Designing a minibinder against an SRPBCC family protein

How could a small protein grip a surface crowded with arginine and lysine? Those side chains are long, mobile and well hydrated, so pairing them with acids repays only part of the cost of stripping away their water. This site, on an SRPBCC family protein from Parenemella sanctibonifatiensis, mixed such charges with nonpolar groups and strand backbone. Nothing here was measured: structures and outcomes alike came from computation.

The target sequence was: MLRGGLPRYDYDELVTFLGRRPNVLAWAHGAEAVRGQSGDPVLAVGGKGAMWLKRGGEWSELPWSEIERGFWDAERSRLRWELPSGEKDRIVLTEPGRMPVHFRERVQSSVRVRRELDLPTGEKILITARQDLRPGGTVVWRRKMTRGPGWTEKALALVDDEIARLKIEHDIS

The starting binder, 66 residues long, was: MTEEELLKAAIFAFLAELARQYFFEADDDFIMGQLRRQFPDIDKEFLYEVDDDYWDNDDNFIIVEV

Each round made two swaps in the best design so far, the parent sequence. Throughout, names such as R80 belong to the target, while binder residues go by their positions.

Round 1 made D to N at position 59 and I to W at position 62. The loop aspartate had hydrogen-bonded to R147 through backbone, and the strand isoleucine had paired with the M145 backbone and rested on R147. The predicted complex was about as tight as with the parent sequence, which was kept. Those contacts survived, and the tryptophan also lay against M145. Backbone bonds can be made by many residues, which may explain the tolerance.

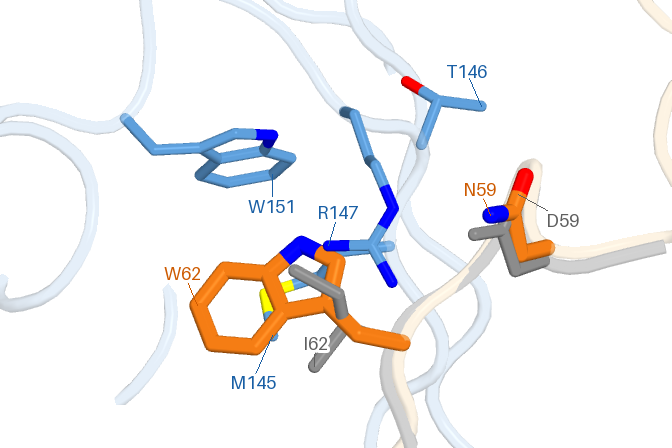
D to N at position 59 and I to W at position 62 near M145 and R147, with old side chains gray, new ones orange and target residues blue. Dashes in these pictures mark polar contacts in a single prediction; the text counts only contacts that most of the models share.

Round 2 tried F to Q at position 24 and W to N at position 55. The loop phenylalanine had touched R114, L126 and K144, and the helical tryptophan R80, W81, K88 and R90. The predicted interaction suffered badly. The variant could not be placed on the target with confidence, perhaps because small amides could not replace the broad nonpolar faces of the rings.

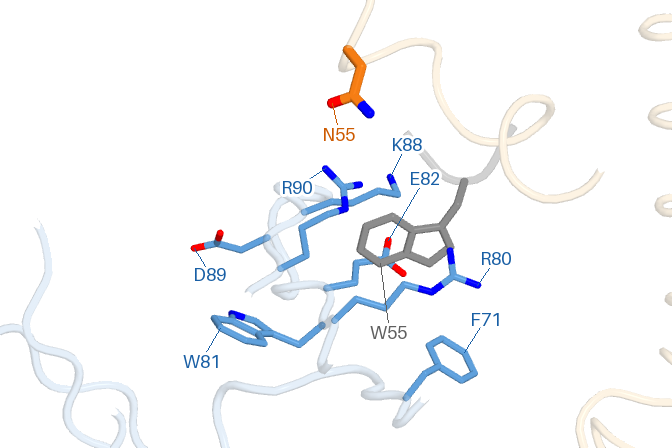
W to N at position 55 near F71, R80, K88 and R90, with the variant laid onto the earlier design's pose.

Round 3 paired W to F at position 55, on that same patch, with N to Q at position 60, where the loop had only grazed M145, T146 and R147. This variant was predicted to be better able to bind, and it became the parent sequence. The phenylalanine kept the tryptophan's partners and added F71, while the glutamine made a backbone hydrogen bond with R147. Either the ring's fit or the better anchored loop could have been responsible.

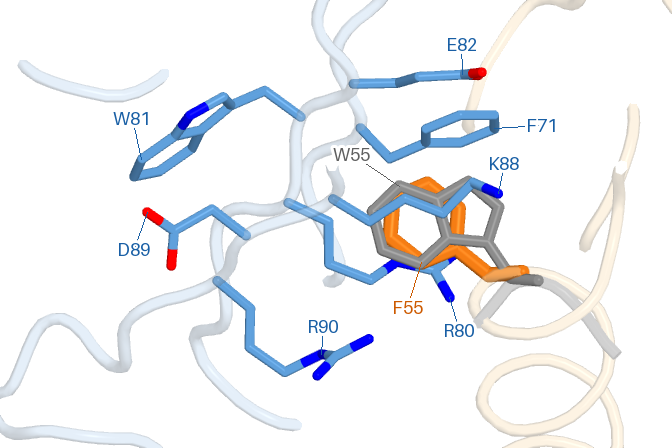
W to F at position 55 among F71, R80, W81, K88 and R90.

Round 4 made D to F at position 58 and D to L at position 59. The first aspartate had a salt bridge with R69 and a backbone bond to K88, and the second a backbone bond to R147. The variant was modelled as a far worse binder than the parent sequence. No reliable bound arrangement emerged. Greasy side chains probably suited this loop poorly, given its charged surroundings.

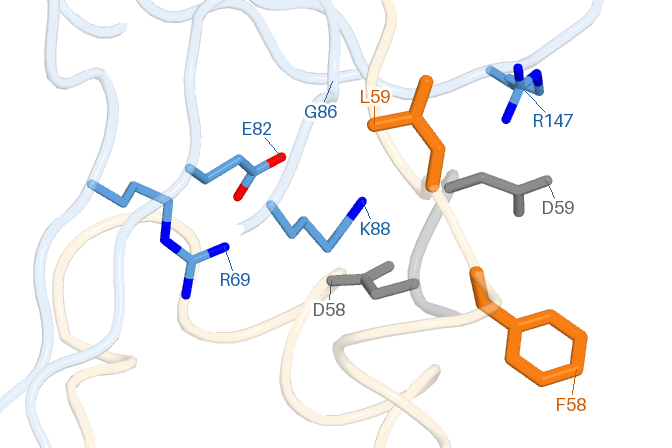
D to F at position 58 and D to L at position 59 near R69, K88 and R147.

Round 5 brought two helix swaps, R to E at position 20 and D to E at position 51. The arginine had brushed K124, and the aspartate had formed a salt bridge with R80. With these swaps, predicted affinity slipped. Yet the glutamate at position 20 lay against K124, and the one at position 51 kept the bridge, so the contacts did not explain the decline.

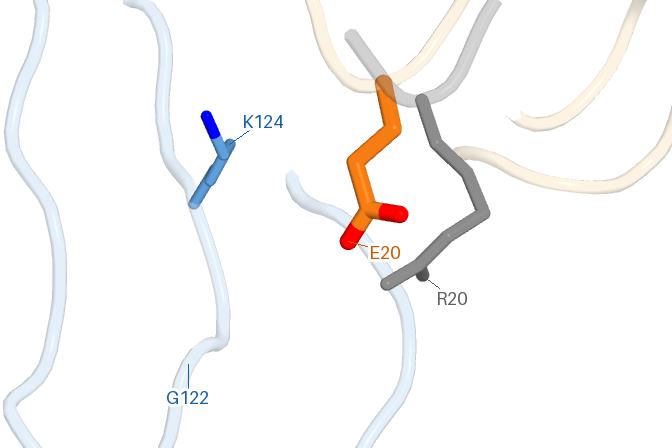
R to E at position 20 beside G122 and K124.

Round 6 tried F to M at position 55, where the ring sat among F71, R80, W81, K88 and R90, and F to Y at position 61, a strand residue lying on K144 and T146. The prediction classed this mutant as strongly affinity-reducing. The tyrosine kept its partners, but the methionine held only R80. That suggested a flexible chain could not stand in for a flat ring at position 55.

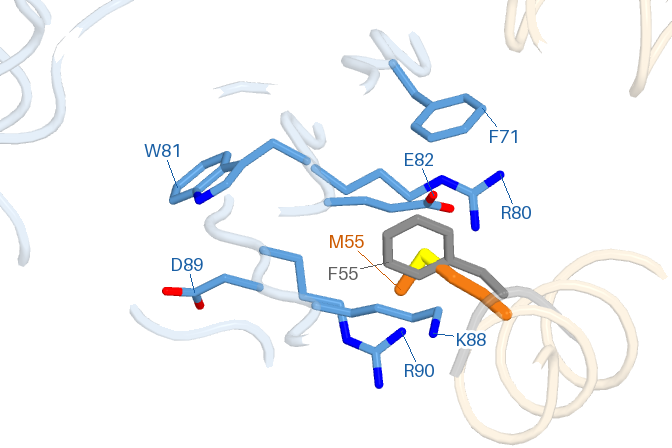
F to M at position 55 near F71, R80, W81, K88 and R90.

Round 7 made E to F at position 25 and D to E at position 56. In the parent sequence, the strand glutamate had no lasting target contact, and the helical aspartate bridged to R90. The predicted complex was tighter, and both swaps were carried forward. The new ring settled against G70, F71, W72, F103 and R104, position 24 gained a backbone bond with G70, and the R90 bridge remained. Covering that largely aromatic patch was the likelier source of the gain, although neither swap was tested alone.

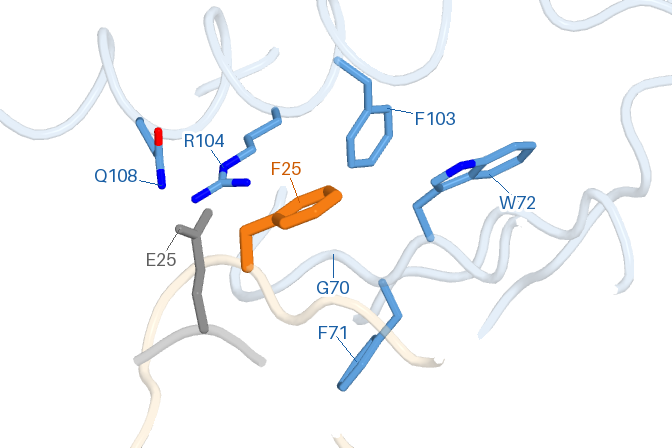
E to F at position 25 near F71, W72, F103 and R104, with the old binder laid onto the new pose.

Round 8 combined F to P at position 23 with I to V at position 63. The loop phenylalanine had touched R114, E116 and L126, and the strand isoleucine E68, P84, R142 and K144. The predicted interaction benefited greatly, and this became the parent sequence. The proline still touched R114 and L126, the valine kept all the isoleucine's partners, and position 22 gained a backbone bond to R69, though salt bridges to R69, E75 and R76 disappeared. Proline may have stiffened the loop in a useful shape, or valine may have fitted more neatly.

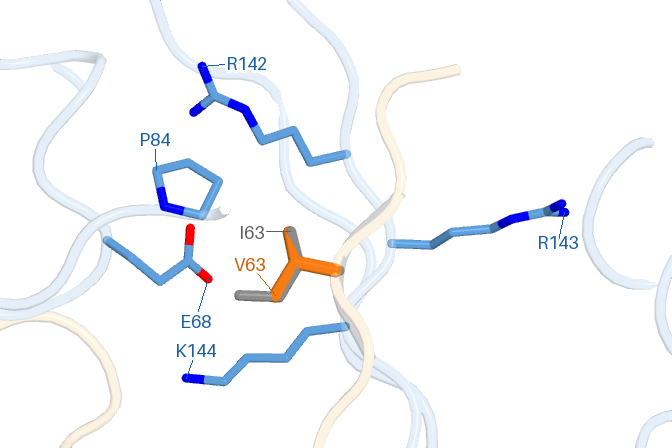
I to V at position 63 among E68, P84, R142 and K144.

Round 9 tried F to Y at position 24 and F to L at position 25. The first ring had rested on V111, R114, L126 and T128, with its backbone bonded to G70, and the second had covered the patch around F71, W72 and F103. The variant was predicted to be much less able to bind. The tyrosine lost G70, V111 and T128, and the leucine merely skimmed R69, G70 and F71. Being nonpolar was apparently not enough at position 25, though the tyrosine may have shared the blame.

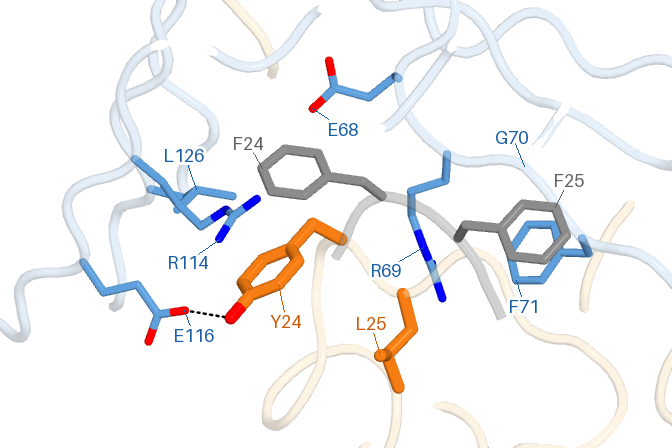
F to Y at position 24 and F to L at position 25 near G70, F71, R114 and L126.

Round 10 repeated F to Y at position 24, in the site by V111 and L126, now with I to L at position 62, which had paired with M145 and rested on R147. This was modelled as a much worse binder than the parent sequence. Both backbone bonds held, but the tyrosine lost L126, and the leucine leaned on M145 instead of R147. With tyrosine common to both rounds, its hydroxyl looked a poor fit there, though this was not isolated.

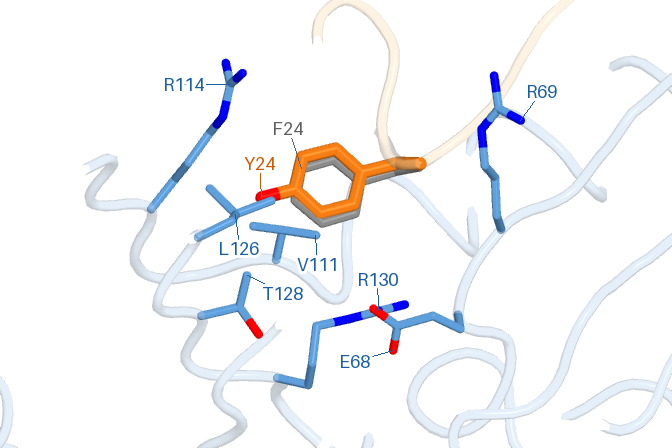
F to Y at position 24 near V111, R114, L126 and T128.

Round 11 made P to V at position 23, which had touched R114 and L126, and E to K at position 56, which had bridged to R90. Here, predicted affinity fell steeply. The valine traded R114 for K144, the lysine put a positive charge beside R90, and backbone bonds to R69, W72 and K88 were lost. Repulsion and a looser loop were both plausible causes.

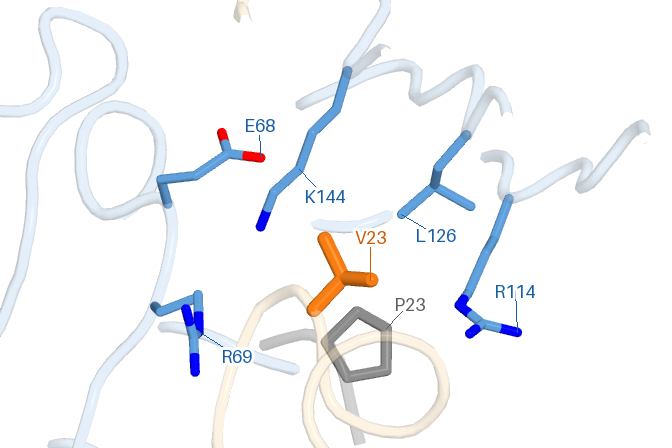
P to V at position 23 near R114, L126 and K144.

Round 12 tried F to R at position 25, on the F71, W72 and F103 patch, and E to R at position 45, a helix residue that had only grazed R76. The mutant was computed to be strongly affinity-reducing. The arginine at position 25 found no stable partner, and the other remained peripheral, near E75 and R76. Vacating the aromatic patch probably mattered most, and extra positive charge was unlikely to help on so basic a surface.

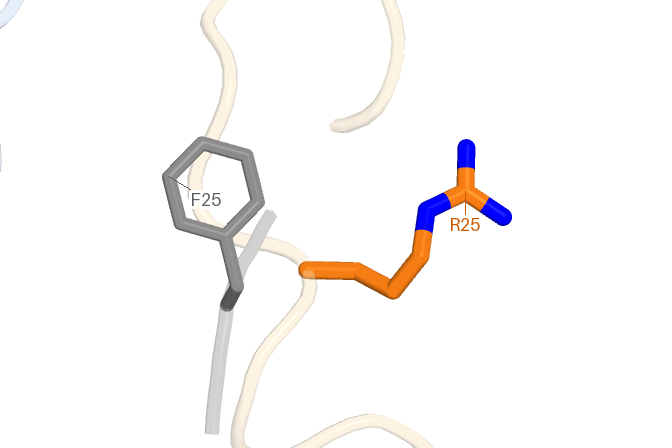
F to R at position 25, with the old binder laid onto the new pose and no target residue close enough to draw.

Round 13 paired R to Q at position 20 with F to N at position 25. The arginine by then had a backbone bond to R114 and lay against K124, while the ring occupied its aromatic patch. The predicted complex was far looser than with the parent sequence. The glutamine scarcely reached K124, and the asparagine hydrogen-bonded to R114 and E116, away from the ring's site. Those polar bonds seemed a poor exchange for the lost packing.

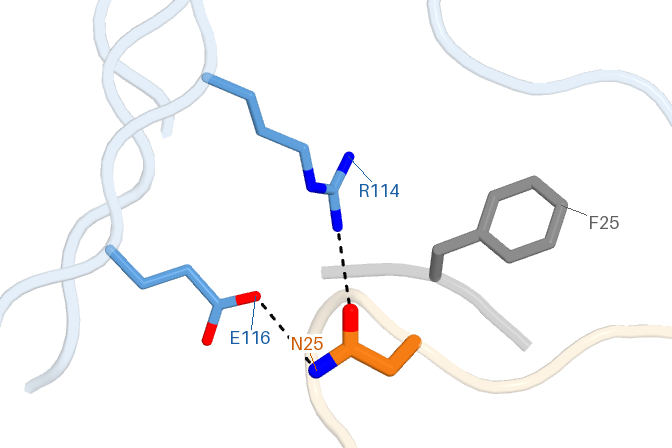
F to N at position 25 near R114 and E116, with the old binder laid onto the new pose.

Round 14 made D to Y at position 27 and D to E at position 52. The strand aspartate had bridged to R104, and the helical one to R78 and R80. The predicted interaction was essentially unaffected, and the parent sequence stayed. The tyrosine lay against W72 and R104, and the glutamate kept only the R78 bridge. New packing may have offset the lost charge pairs, or those pairs may have contributed little.

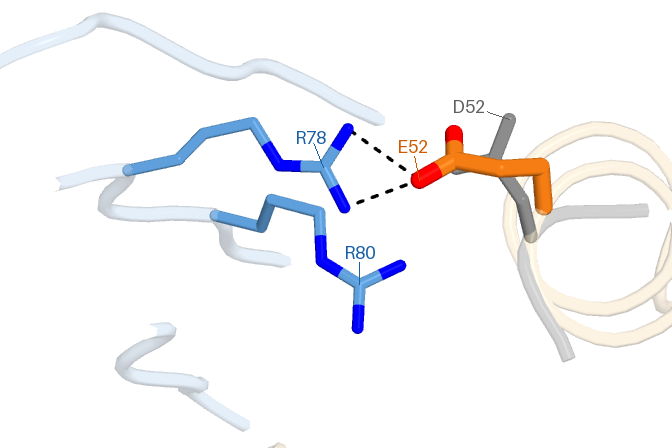
D to E at position 52 beside R78 and R80.

Round 15 tried E to I at position 45, barely in reach of R76, and E to L at position 56, the salt-bridge partner of R90. The variant was expected to be far less able to bind. The isoleucine stayed marginal, the leucine touched R90 without pairing its charge, and position 22 lost its bond to R69. Together with round 11, this hinted that position 56 needed an acid, even though position 52 now bridged to R90.

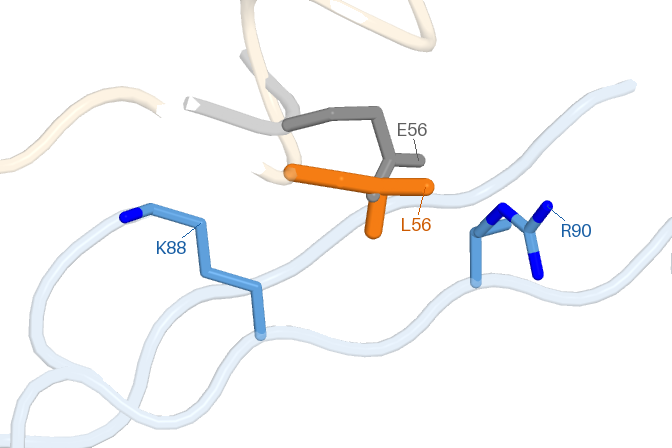
E to L at position 56 beside K88 and R90.

Round 16 made F to Y at position 25 and F to L at position 55. These rings had met F71 from their respective patches, one by W72 and F103, the other by R80, W81 and K88. The variant was modelled as a far worse binder than the parent sequence. The binder shifted on the target, leaving the tyrosine without a lasting contact and the leucine just brushing G86. An added hydroxyl, a lost ring or both could have dislodged it.

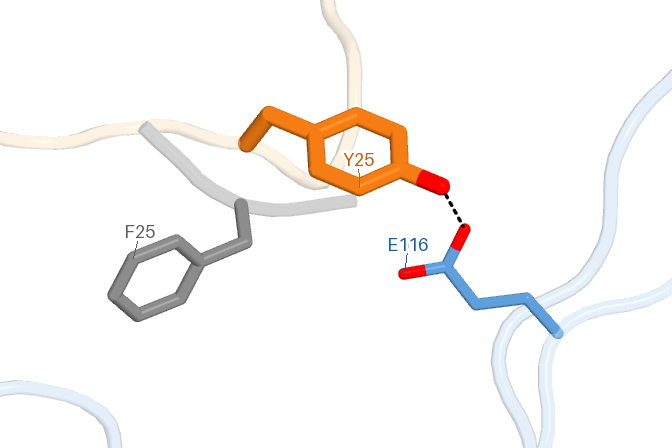
F to Y at position 25 near E116, with the old binder laid onto the new pose.

Round 17 combined F to I at position 24, which had touched V111, R114, L126 and T128, with D to E at position 51, which had bridged to R80. With these swaps, predicted affinity was preserved, and the parent sequence was retained. The isoleucine kept the G70 backbone bond and nestled against Q108 and V111, while the glutamate kept its bridge. Position 24 therefore seemed to need a nonpolar side chain, but not necessarily a ring.

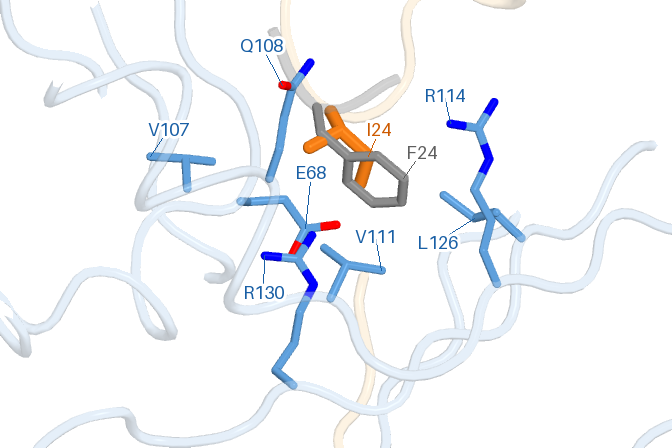
F to I at position 24 near Q108, V111, R114 and L126.

Round 18 tried A to Y at position 26, again with D to E at position 51, the partner of R80. The strand alanine had paired with the G70 and W72 backbone and touched F71. The prediction classed this mutant as strongly affinity-reducing. The tyrosine kept the alanine's contacts, but the glutamate lost R80, and position 28 lost both W72 packing and its R80 bridge. Since the same glutamate had been tolerated in round 17, the tyrosine's bulk was the likelier disturbance.

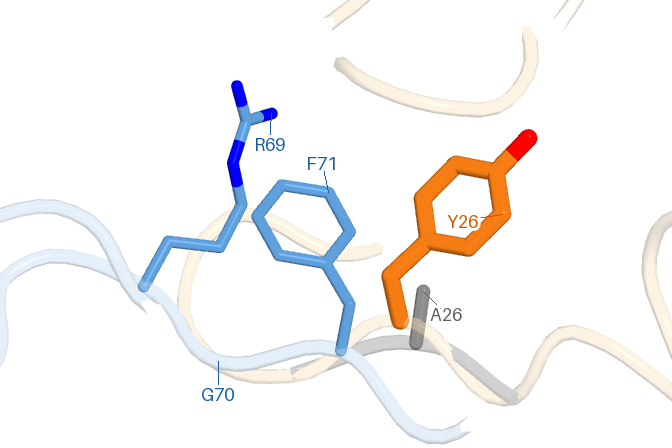
A to Y at position 26 beside R69, G70 and F71.

Round 19 made Y to R at position 48 and F to W at position 55. The helical tyrosine had hydrogen-bonded to R76 and R78, and the phenylalanine had rested on F71, R80, W81 and K88. The predicted complex was about as tight as with the parent sequence, which stayed. The arginine bridged to E75 while sitting near the like charge of R76. The tryptophan filled much the same site and hydrogen-bonded to E82, but positions 51 and 52 lost their R80 bridges. Gains and losses may have cancelled.

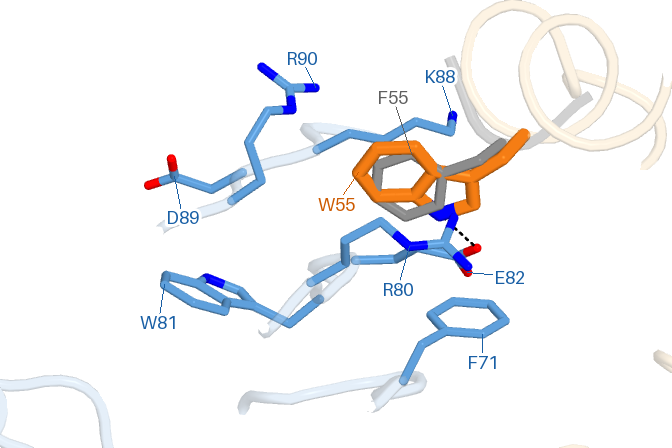
F to W at position 55 among F71, R80, E82, K88 and R90.

The best design overall was the one from round 8, predicted to bind far better than the start and with a confidently modelled interface. It carried F to P at position 23, E to F at position 25, W to F at position 55, D to E at position 56, N to Q at position 60 and I to V at position 63.

Its sequence was: MTEEELLKAAIFAFLAELARQYPFFADDDFIMGQLRRQFPDIDKEFLYEVDDDYFENDDQFIVVEV

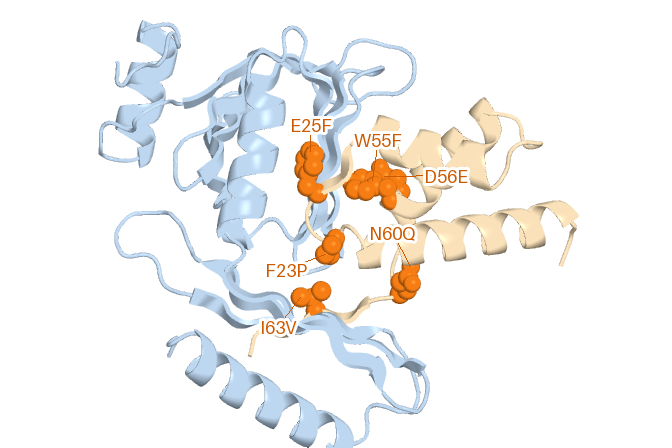
The whole final complex, with the target pale blue, the binder pale orange and the side chains that differ from the start as orange spheres.

What did this target want? Because swaps came in pairs, each lesson was an inference, but the predictions favored two aromatic anchors around the target's F71. One was phenylalanine at position 25, against W72, F103 and R104. The other was phenylalanine or tryptophan at position 55, against R80 and K88. Around the first, they favored proline at position 23, a nonpolar phenylalanine or isoleucine at position 24, and a small residue at position 26, where the backbone paired with G70 and W72. Positions 60 to 66 supplied a second run of backbone pairing, from R147 to W141, with glutamine at position 60 and valine at position 63.

Among the charges, the predictions favored an acid at position 56 facing R90 and keeping the arginine at position 20, while the bridges from positions 27, 51 and 52 looked more negotiable. They argued against leucine, tyrosine, arginine or asparagine at position 25, nonaromatic residues at position 55, glutamine or tyrosine at position 24, bulk at position 26, a greasy loop at positions 58 and 59, and a positive charge facing R90.